# Redesigning a minibinder for a DUF72 protein

Our target is a DUF72 domain-containing protein from Rhodoferax sp. TS-BS-61-7, possibly just one domain of it: MTVAQGTVLYRGTWLAPGRKFPDGSWFTPIFDKAVQYVGHTKYGLTPNQLESSIPFIFKTQVRREATFIVLEQSHIAAFERAYHPRAWQHEWLPEDIGKAIAMLPDSEGVVGFYRPVTEEYFFYDPSAEIDLVGKWEGMEALTELARVQPAEFE

We begin with this 71-residue, three-helix minibinder: MSLSDKDYTKADQQAFGVVLGLKQQLKDDPNDKEARKELKKAAKKVKKDVKEGKIKEMPELIEKKVDKIIK

Here is the predicted structure of the unmutated complex.
């Protein structure tokens, strides 16, 4: 799967104030999904990191045309045969499986993988493949989170 | 338009983030009774902390959501 140069990708996260480049490796083309990830921060941070962090939404662009492996169940099975041919001892995270698939002989030139279920791109090295275009920092990010949430809860 | 990040501390942003985060969690799973209870508790705490001066006044959009949650 190829992705055109200039394709816009977003990431919602929590980082120290003044951070200029996104952390992590997961990006989505869907802005409102990245905004919702700002709301899910309790699963990604320790209590100490949360106390030292503020919310961000990063806007990035793909620097040059890039090739991704579409992460499907067949890729998981191929990984298990290549690295755990008879049994596995623990659940693999999607990013671990993607990294392992990229080590297979037919993955040369691949910069990451795409997960259709979550509509997310994983980059093995984001700093090599994306450029920062803009960001919503702190209250700007929280304002976007408030905007995308429905008026009614209960 | 909106206030700059200089006007809000990390504590302000984290307090507002807890409310909006629980709201997001209920959007993803409307049947989470524990999150619903925690959301009302967090919304009341933010209102109290603003009234006591422990955190800054909420932006209007966030305040409207907090007021709806408490009602």
């Amino acid at each position: 799967m190829t992705v055109a140069q200039g394709t816009v990708l977003y990431r919602g996260t929590w980082l120290a104030p003044g951070r200029k480049f996104p952390d992590g490796s997961w990006f989505t083309p869907i802005f409102d999904k990245a905004v919702q990830y700002v709301g899910h921060t309790k699963y990604g941070l320790t209590p100490n990191q949360l106390e030292s962090s503020i919310p961000f939404i990063f806007k990035t662009q793909v620097r040059r045309e890039a090739t991704f492996i579409v992460l499907e169940q067949s890729h998981i099975a191929a990984f298990e045969r290549a690295y755990h041919p008879r049994a596995w001892q623990h659940e693999w995270l999607p990013e671990d499986i993607g990294k392992a698939i990229a080590m297979l002989p037919d993955s040369e030139g691949v910069v990451g993988f795409y997960r259709p279920v979550t509509e997310e791109y994983f980059f093995y090295d984001p700093s090599a493949e994306i450029d920062l275009v803009g960001k919503w920092e702190g209250m700007e990010a929280l304002t976007e989170l408030a905007r995308v949430q429905p008026a009614e809860f209960e | 338009m909106s206030l700059s990040d200089k006007d809000y501390t990390k504590a302000d942003q984290q307090a507002f983030g807890v409310v909006l985060g629980l709201k997001q969690q209920l959007k993803d799973d409307p049947n989470d009774k524990e999150a619903r209870k925690e959301l009302k508790k967090a919304a009341k705490k933010v209102k109290k902390d603003v009234k006591e001066g422990k955190i800054k006044e909420m932006p209007e959009l966030i305040e409207k959501k907090v007021d709806k949650i408490i009602k």

The site on the target spans a helix bearing M139, L142, L145 and A146, the tail from V148 to E154, and neighbouring patches around H40 and I54. Every structure and outcome here is computed, and none has been checked by experiment.

Each step makes two replacements in the binder and compares the result with the current lead, initially the starting design.

## Q13→R and L20→K

We start on the binder's first helix. Q13 rests against the target's I54, G138 and M139, and L20 against its L142, L145 and A146. We try Q13→R with L20→K.

Predicted binding is sharply reduced, and no reliable complex emerges. Both replacements bring positive charge to largely nonpolar surfaces, where shedding water is probably costly.

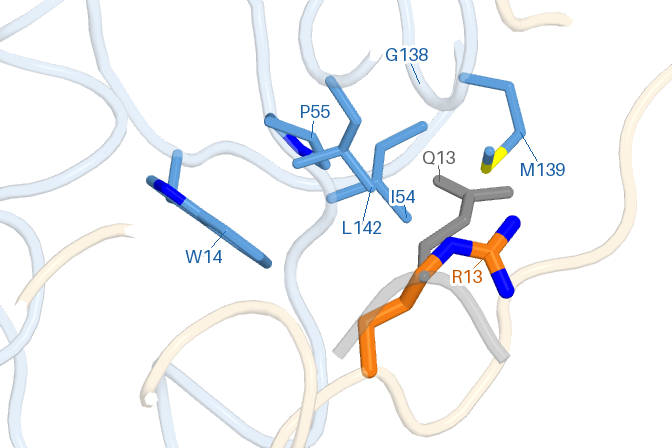
Q13→R, overlaid on the earlier pose near I54, M139 and L142, with the old side chain gray, the new orange and target residues blue. Each close-up shows one of several predicted models, with close polar atoms joined by dashes; the text goes by what most predictions agree on, which may be fewer bonds.

## K23→E and K65→F

K23, on the first helix, touches the target's Q149. K65, on the third, hydrogen-bonds to the backbone of the target's A146 and Q149. We make K23→E and K65→F.

Predicted affinity falls steeply, leaving no trustworthy pose. Phenylalanine cannot make those bonds, and glutamate may be repelled by the target's acidic tail.

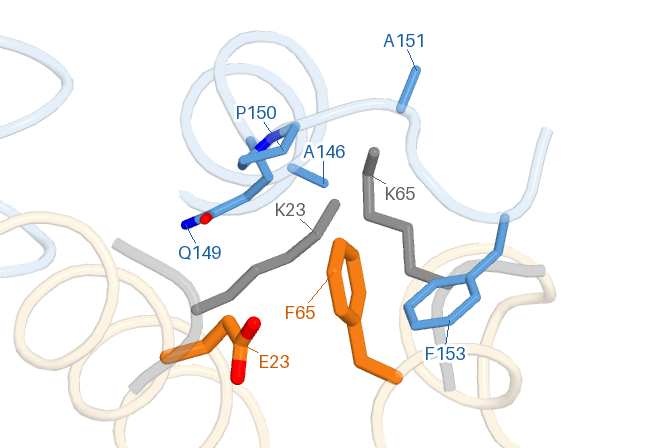
K23→E and K65→F beside the target's A146, Q149 and F153.

## L39→Y and K68→I

Next come L39→Y in the second helix and K68→I in the third. The old residues only graze the target's F153 and A151, respectively.

Predicted binding is essentially unchanged, so we keep the starting design. Neither new residue holds a lasting contact, suggesting these positions contribute little at this stage.

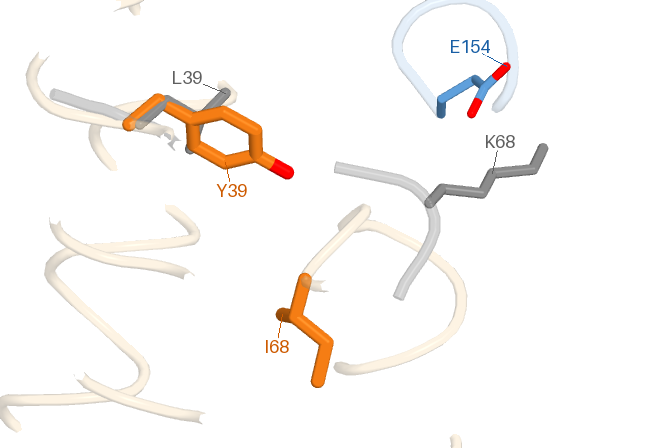
L39→Y and K68→I near the target's E154, with the old binder overlaid on the new pose.

## Q13→L and Q25→P

Q13→L revisits the residue facing the target's I54 and M139. Q25→P alters a first-helix position with no regular partner.

The pair is predicted to be harmless, but brings no gain and is set aside. Leucine keeps glutamine's contacts and also reaches the target's P55 and L142, a plausible nonpolar fit. Proline can distort a helix, and may offset that: nearby, binder D28 loses its hydrogen bond to target H40.

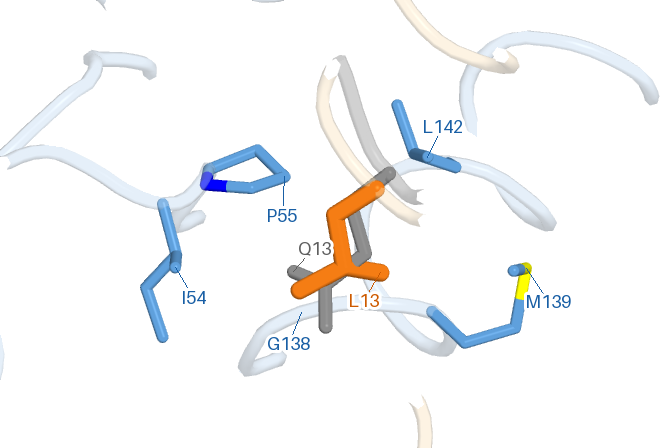
Q13→L among the target's I54, P55, M139 and L142.

## D5→Y and L20→V

D5, in the opening loop, hydrogen-bonds to the backbone of target M139, while L20 covers target L142, L145 and A146. We try D5→Y and L20→V.

Predicted affinity falls, and the binder's placement becomes uncertain. Valine is shorter and less comfortable in a helix, so it may fill this patch poorly. Losing aspartate's bond could also matter.

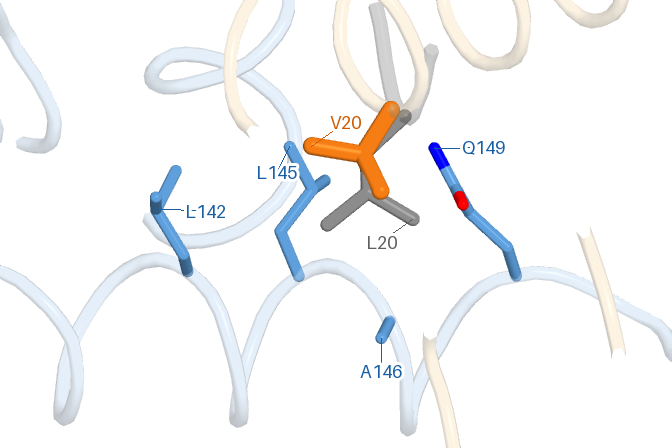
L20→V opposite the target's L142, L145 and A146.

## K23→E and K65→Y

We return to the lysines beside the target's Q149, now with K23→E and K65→Y.

Predicted binding is reduced, though less severely than with phenylalanine. Y65 lies against the target's Q149 and F153 without lysine's backbone bonds, and E23 makes only glancing contact. Tyrosine's hydroxyl may suit this partly polar edge better than a bare ring. Both variants carry E23, so we cannot separate its cost from the ring's.

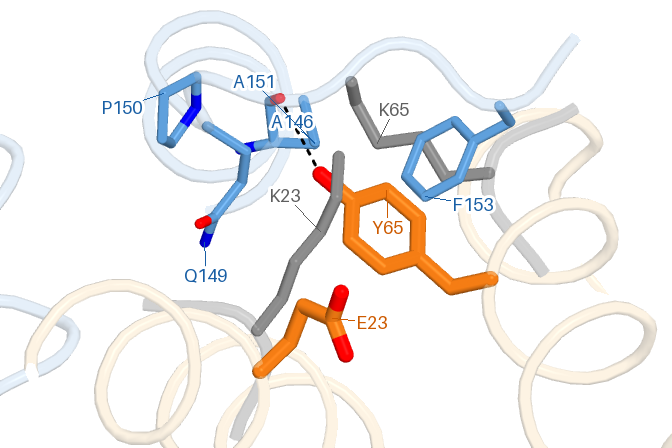
K23→E and K65→Y beside the target's Q149, P150 and F153.

## K10→V and L61→N

K10, early in the first helix, contacts the target's P17, S52 and I54. L61, in the third, leans on its A146 and R147. The replacements are K10→V and L61→N.

Predicted binding is improved, and this becomes the current lead. V10 stays against target S52 and I54, while N61 merely brushes T143 and A146. A compact hydrophobic group may suit I54 better than a flexible, charged one, though either replacement could be responsible.

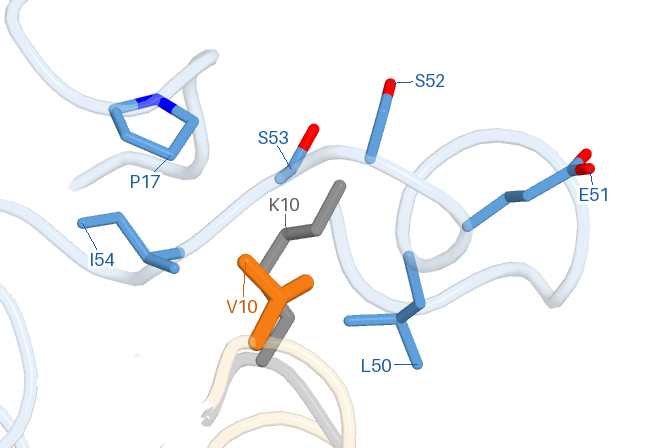
K10→V near the target's P17, S52 and I54.

## F16→Y and L20→F

In the middle of the first helix, F16 sits on target M139, and L20 on target L142, L145 and A146. We enlarge both, with F16→Y and L20→F.

The pair is predicted to be very harmful. Y16 scarcely reaches M139, and F20 loses L142. The added hydroxyl and bulk probably keep the helix from settling closely.

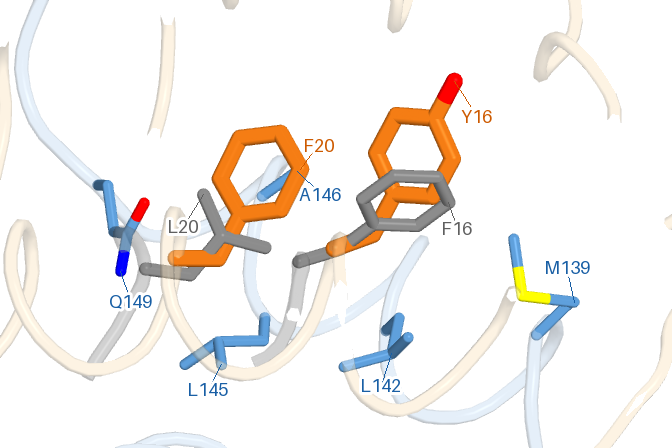
F16→Y and L20→F facing the target's M139, L142 and L145.

## K23→T and Q25→K

Further along that helix, K23 touches target Q149 and Q25 skims target T41. We make K23→T and Q25→K.

Predicted affinity rises, and we carry both forward. T23 retains Q149, and K25 now lies against target Y43. Lysine's long chain can pack well on an aromatic ring, and neutral threonine may fit more easily beside the tail. Their contributions remain unseparated.

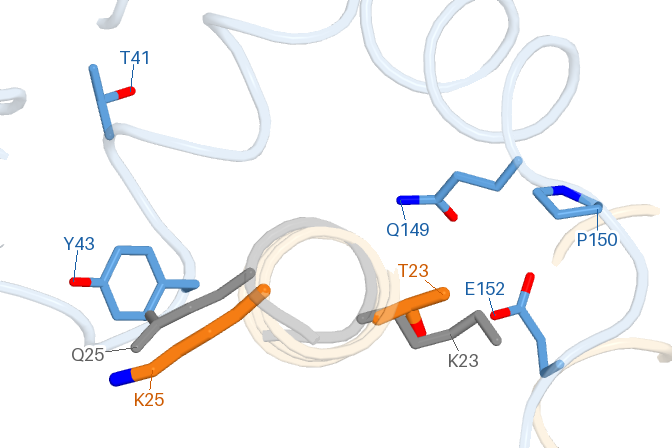
K23→T and Q25→K near the target's Y43, Q149 and P150.

## Q13→W and R36→F

Q13 still faces the target's I54, G138 and M139, while R36, on the second helix, hydrogen-bonds to the backbone of target E154. We try Q13→W and R36→F.

We see a large drop in predicted affinity, with no dependable pose. Tryptophan may be too big for a space that accepts leucine, and phenylalanine removes a positive charge near the acidic tail.

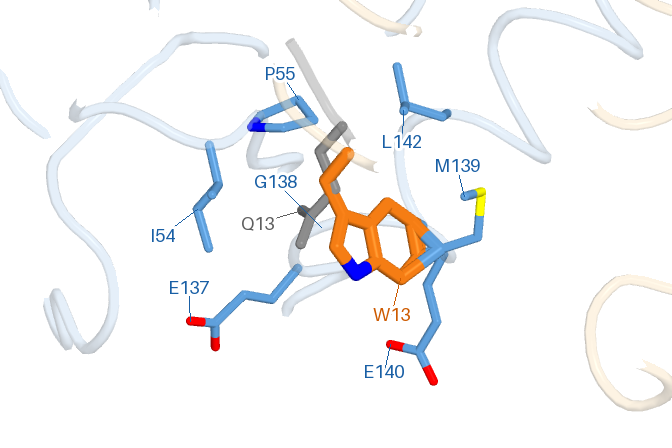
Q13→W among the target's I54, G138, M139 and L142.

## K40→Q and P59→V

K40, on the second helix, has no consistent target partner. P59, in the loop before the third, touches target M139. We make K40→Q and P59→V.

Predicted binding is greatly reduced. Neither new residue engages the target, and the binder shifts. Proline's rigidity may have held the loop against M139, though K40→Q could contribute.

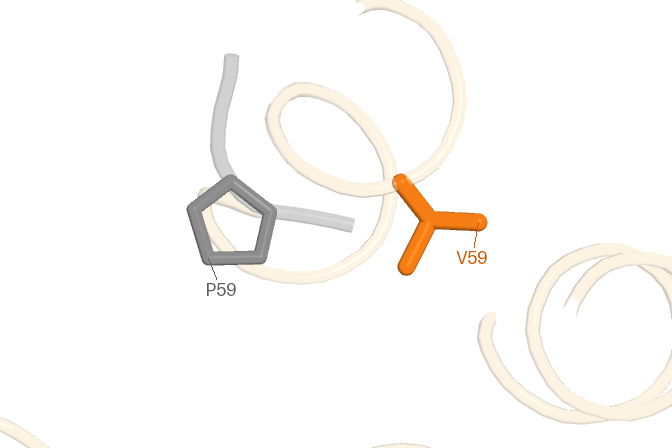
P59→V, with the old binder overlaid on the new pose and no target residue near enough to draw.

## Q24→R and L26→Y

Late in the first helix, Q24 contacts the target's Q36, G39 and H40 and hydrogen-bonds to its Q149. L26 meets target F153. Here we try Q24→R and L26→Y.

Predicted affinity falls a long way. R24 keeps Q36 and bonds to Q149 through its backbone, but loses G39 and H40; Y26 stays on F153. Arginine may fit glutamine's space poorly, although tyrosine's effect is unresolved.

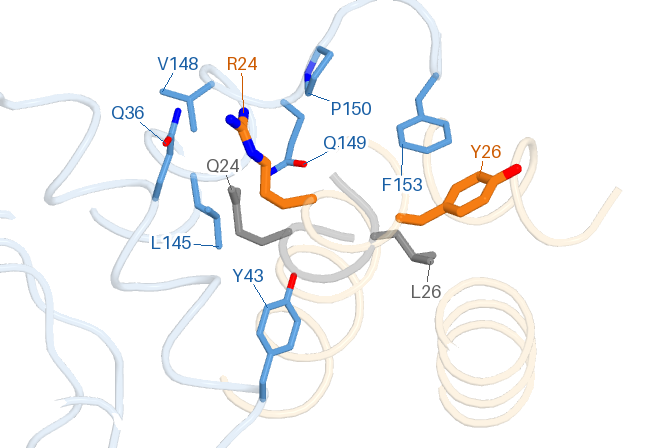
Q24→R and L26→Y near the target's Q36, Q149 and F153.

## V10→D and D28→A

Toward opposite ends of the first helix, V10 touches target I54 and D28 hydrogen-bonds to target H40. We make V10→D and D28→A.

Together they are predicted to be strongly harmful. D10 remains against I54, placing a charge on a hydrophobic side chain, while A28 loses H40. Either could explain the decline.

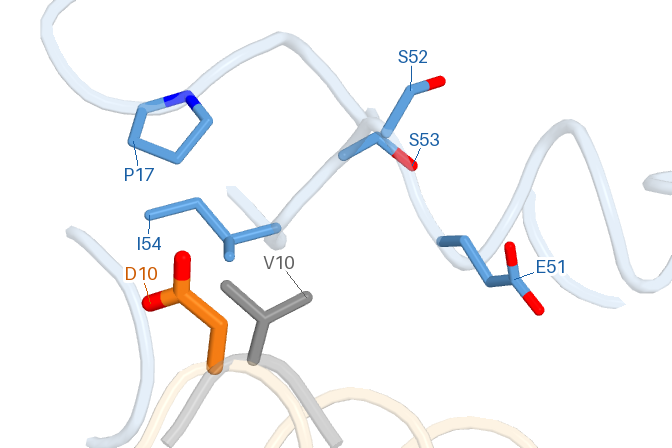
V10→D near the target's E51, S52 and I54.

## V10→K and I62→A

V10→K restores the original lysine beside target I54. I62→A trims a third-helix residue that lightly touches target M139 and A146.

Predicted binding is much reduced, and the complex cannot be placed with confidence. Since the starting design docks with lysine here, alanine may be weakening the binder's own packing, perhaps compounding the loss of valine.

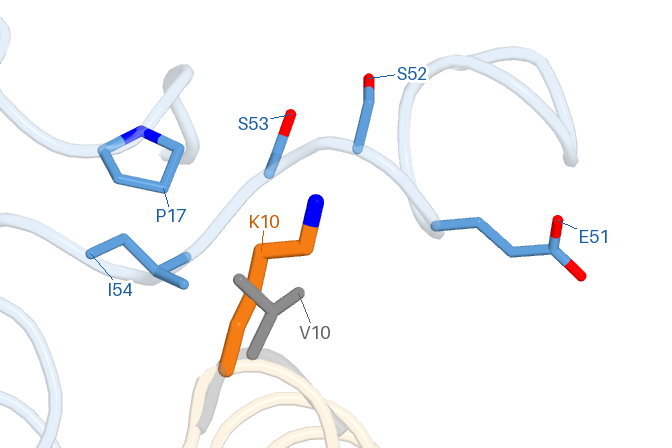
V10→K near the target's P17, S52 and I54.

## K41→E and K65→I

K41, on the second helix, has no stable target contact. K65 touches target A146 and now bonds to the backbone of target Q149 and P150. We try K41→E and K65→I.

Predicted binding is improved, giving us a new current lead. I65 rests on A146 and Q149, so lysine's bonds are dispensable. Compact nonpolar packing may compensate for them. E41 stays clear of the target, but could help indirectly.

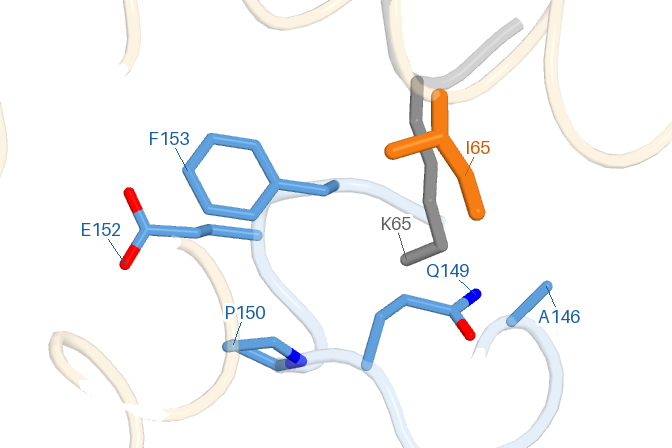
K65→I beside the target's A146, Q149 and P150.

## Q14→E and G17→F

On the first helix, Q14 hydrogen-bonds to the backbone of target L50 and S53, and G17 sits just within reach of target W14 and L142. We make Q14→E and G17→F.

Predicted affinity falls drastically, with no convincing pose. Glutamate lacks glutamine's hydrogen-bond donor and brings negative charge toward target E51. Phenylalanine probably crowds the space glycine leaves open.

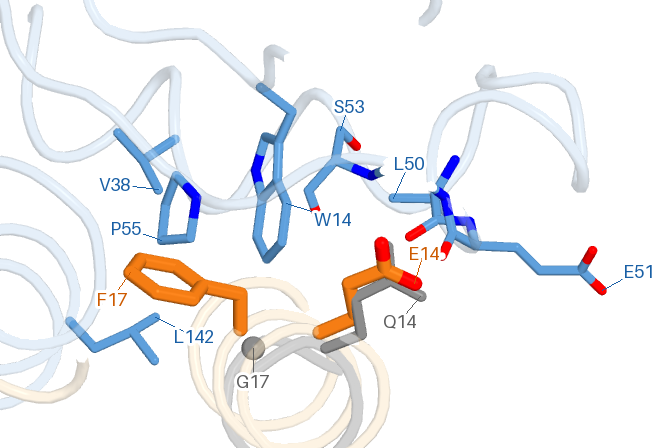
Q14→E and G17→F, overlaid on the earlier pose near the target's W14, L50, S53 and L142.

## F16→H and Q24→E

F16 now covers target M139 and L142, while Q24 touches target L145 and bonds to the backbone of target V148. We try F16→H and Q24→E.

Once modelled, the pair proves very harmful to predicted binding. H16 loses its grip, and E24 only grazes target Q36 and H40. Histidine is probably too polar for this patch, and glutamate's side chain cannot donate a hydrogen bond.

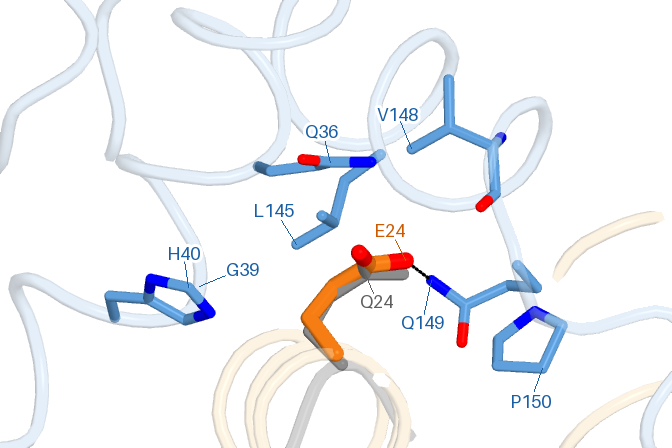
Q24→E near the target's Q36, H40, L145 and V148.

## What this target wants

The best design carries K10→V, L61→N, K23→T, Q25→K, K41→E and K65→I. Its interface is confidently modelled, and its predicted binding is greatly improved over the start: MSLSDKDYTVADQQAFGVVLGLTQKLKDDPNDKEARKELKEAAKKVKKDVKEGKIKEMPENIEKIVDKIIK

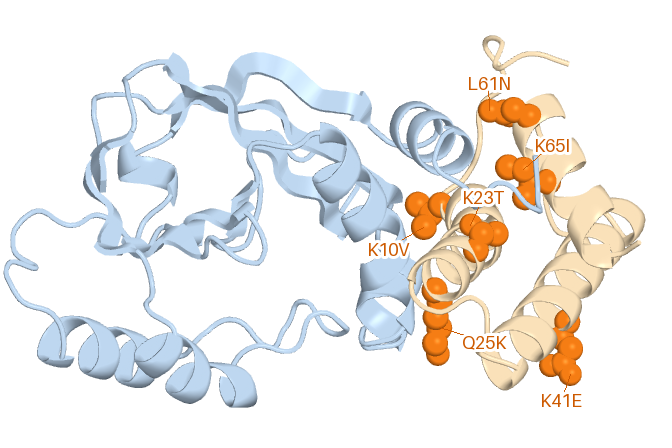
The final complex, target pale blue and binder pale orange, with side chains that differ from the start as orange spheres.

Because replacements came in pairs, our lessons about single positions are inferences. The predictions favor a first helix with a closely fitted hydrophobic centre: F16 and L20 over the target's M139, L142, L145 and A146. Beside them, they favor glycine at binder position 17, glutamine or leucine at 13, and valine at 10 against target I54.

Around that centre, they favor the binder's Q14 and Q24 for hydrogen bonds to the target's backbone, D28 for target H40, and P59 against target M139. Along the target's tail, the preferred binder offers compact, uncharged T23 and I65, with R36 forming a salt bridge to target E152.

The predictions argue against charge at binder positions 10, 13, 14, 20 and 24, glutamate at 23, bulky rings at 13, 17, 20 and 65, and more polar rings at 16.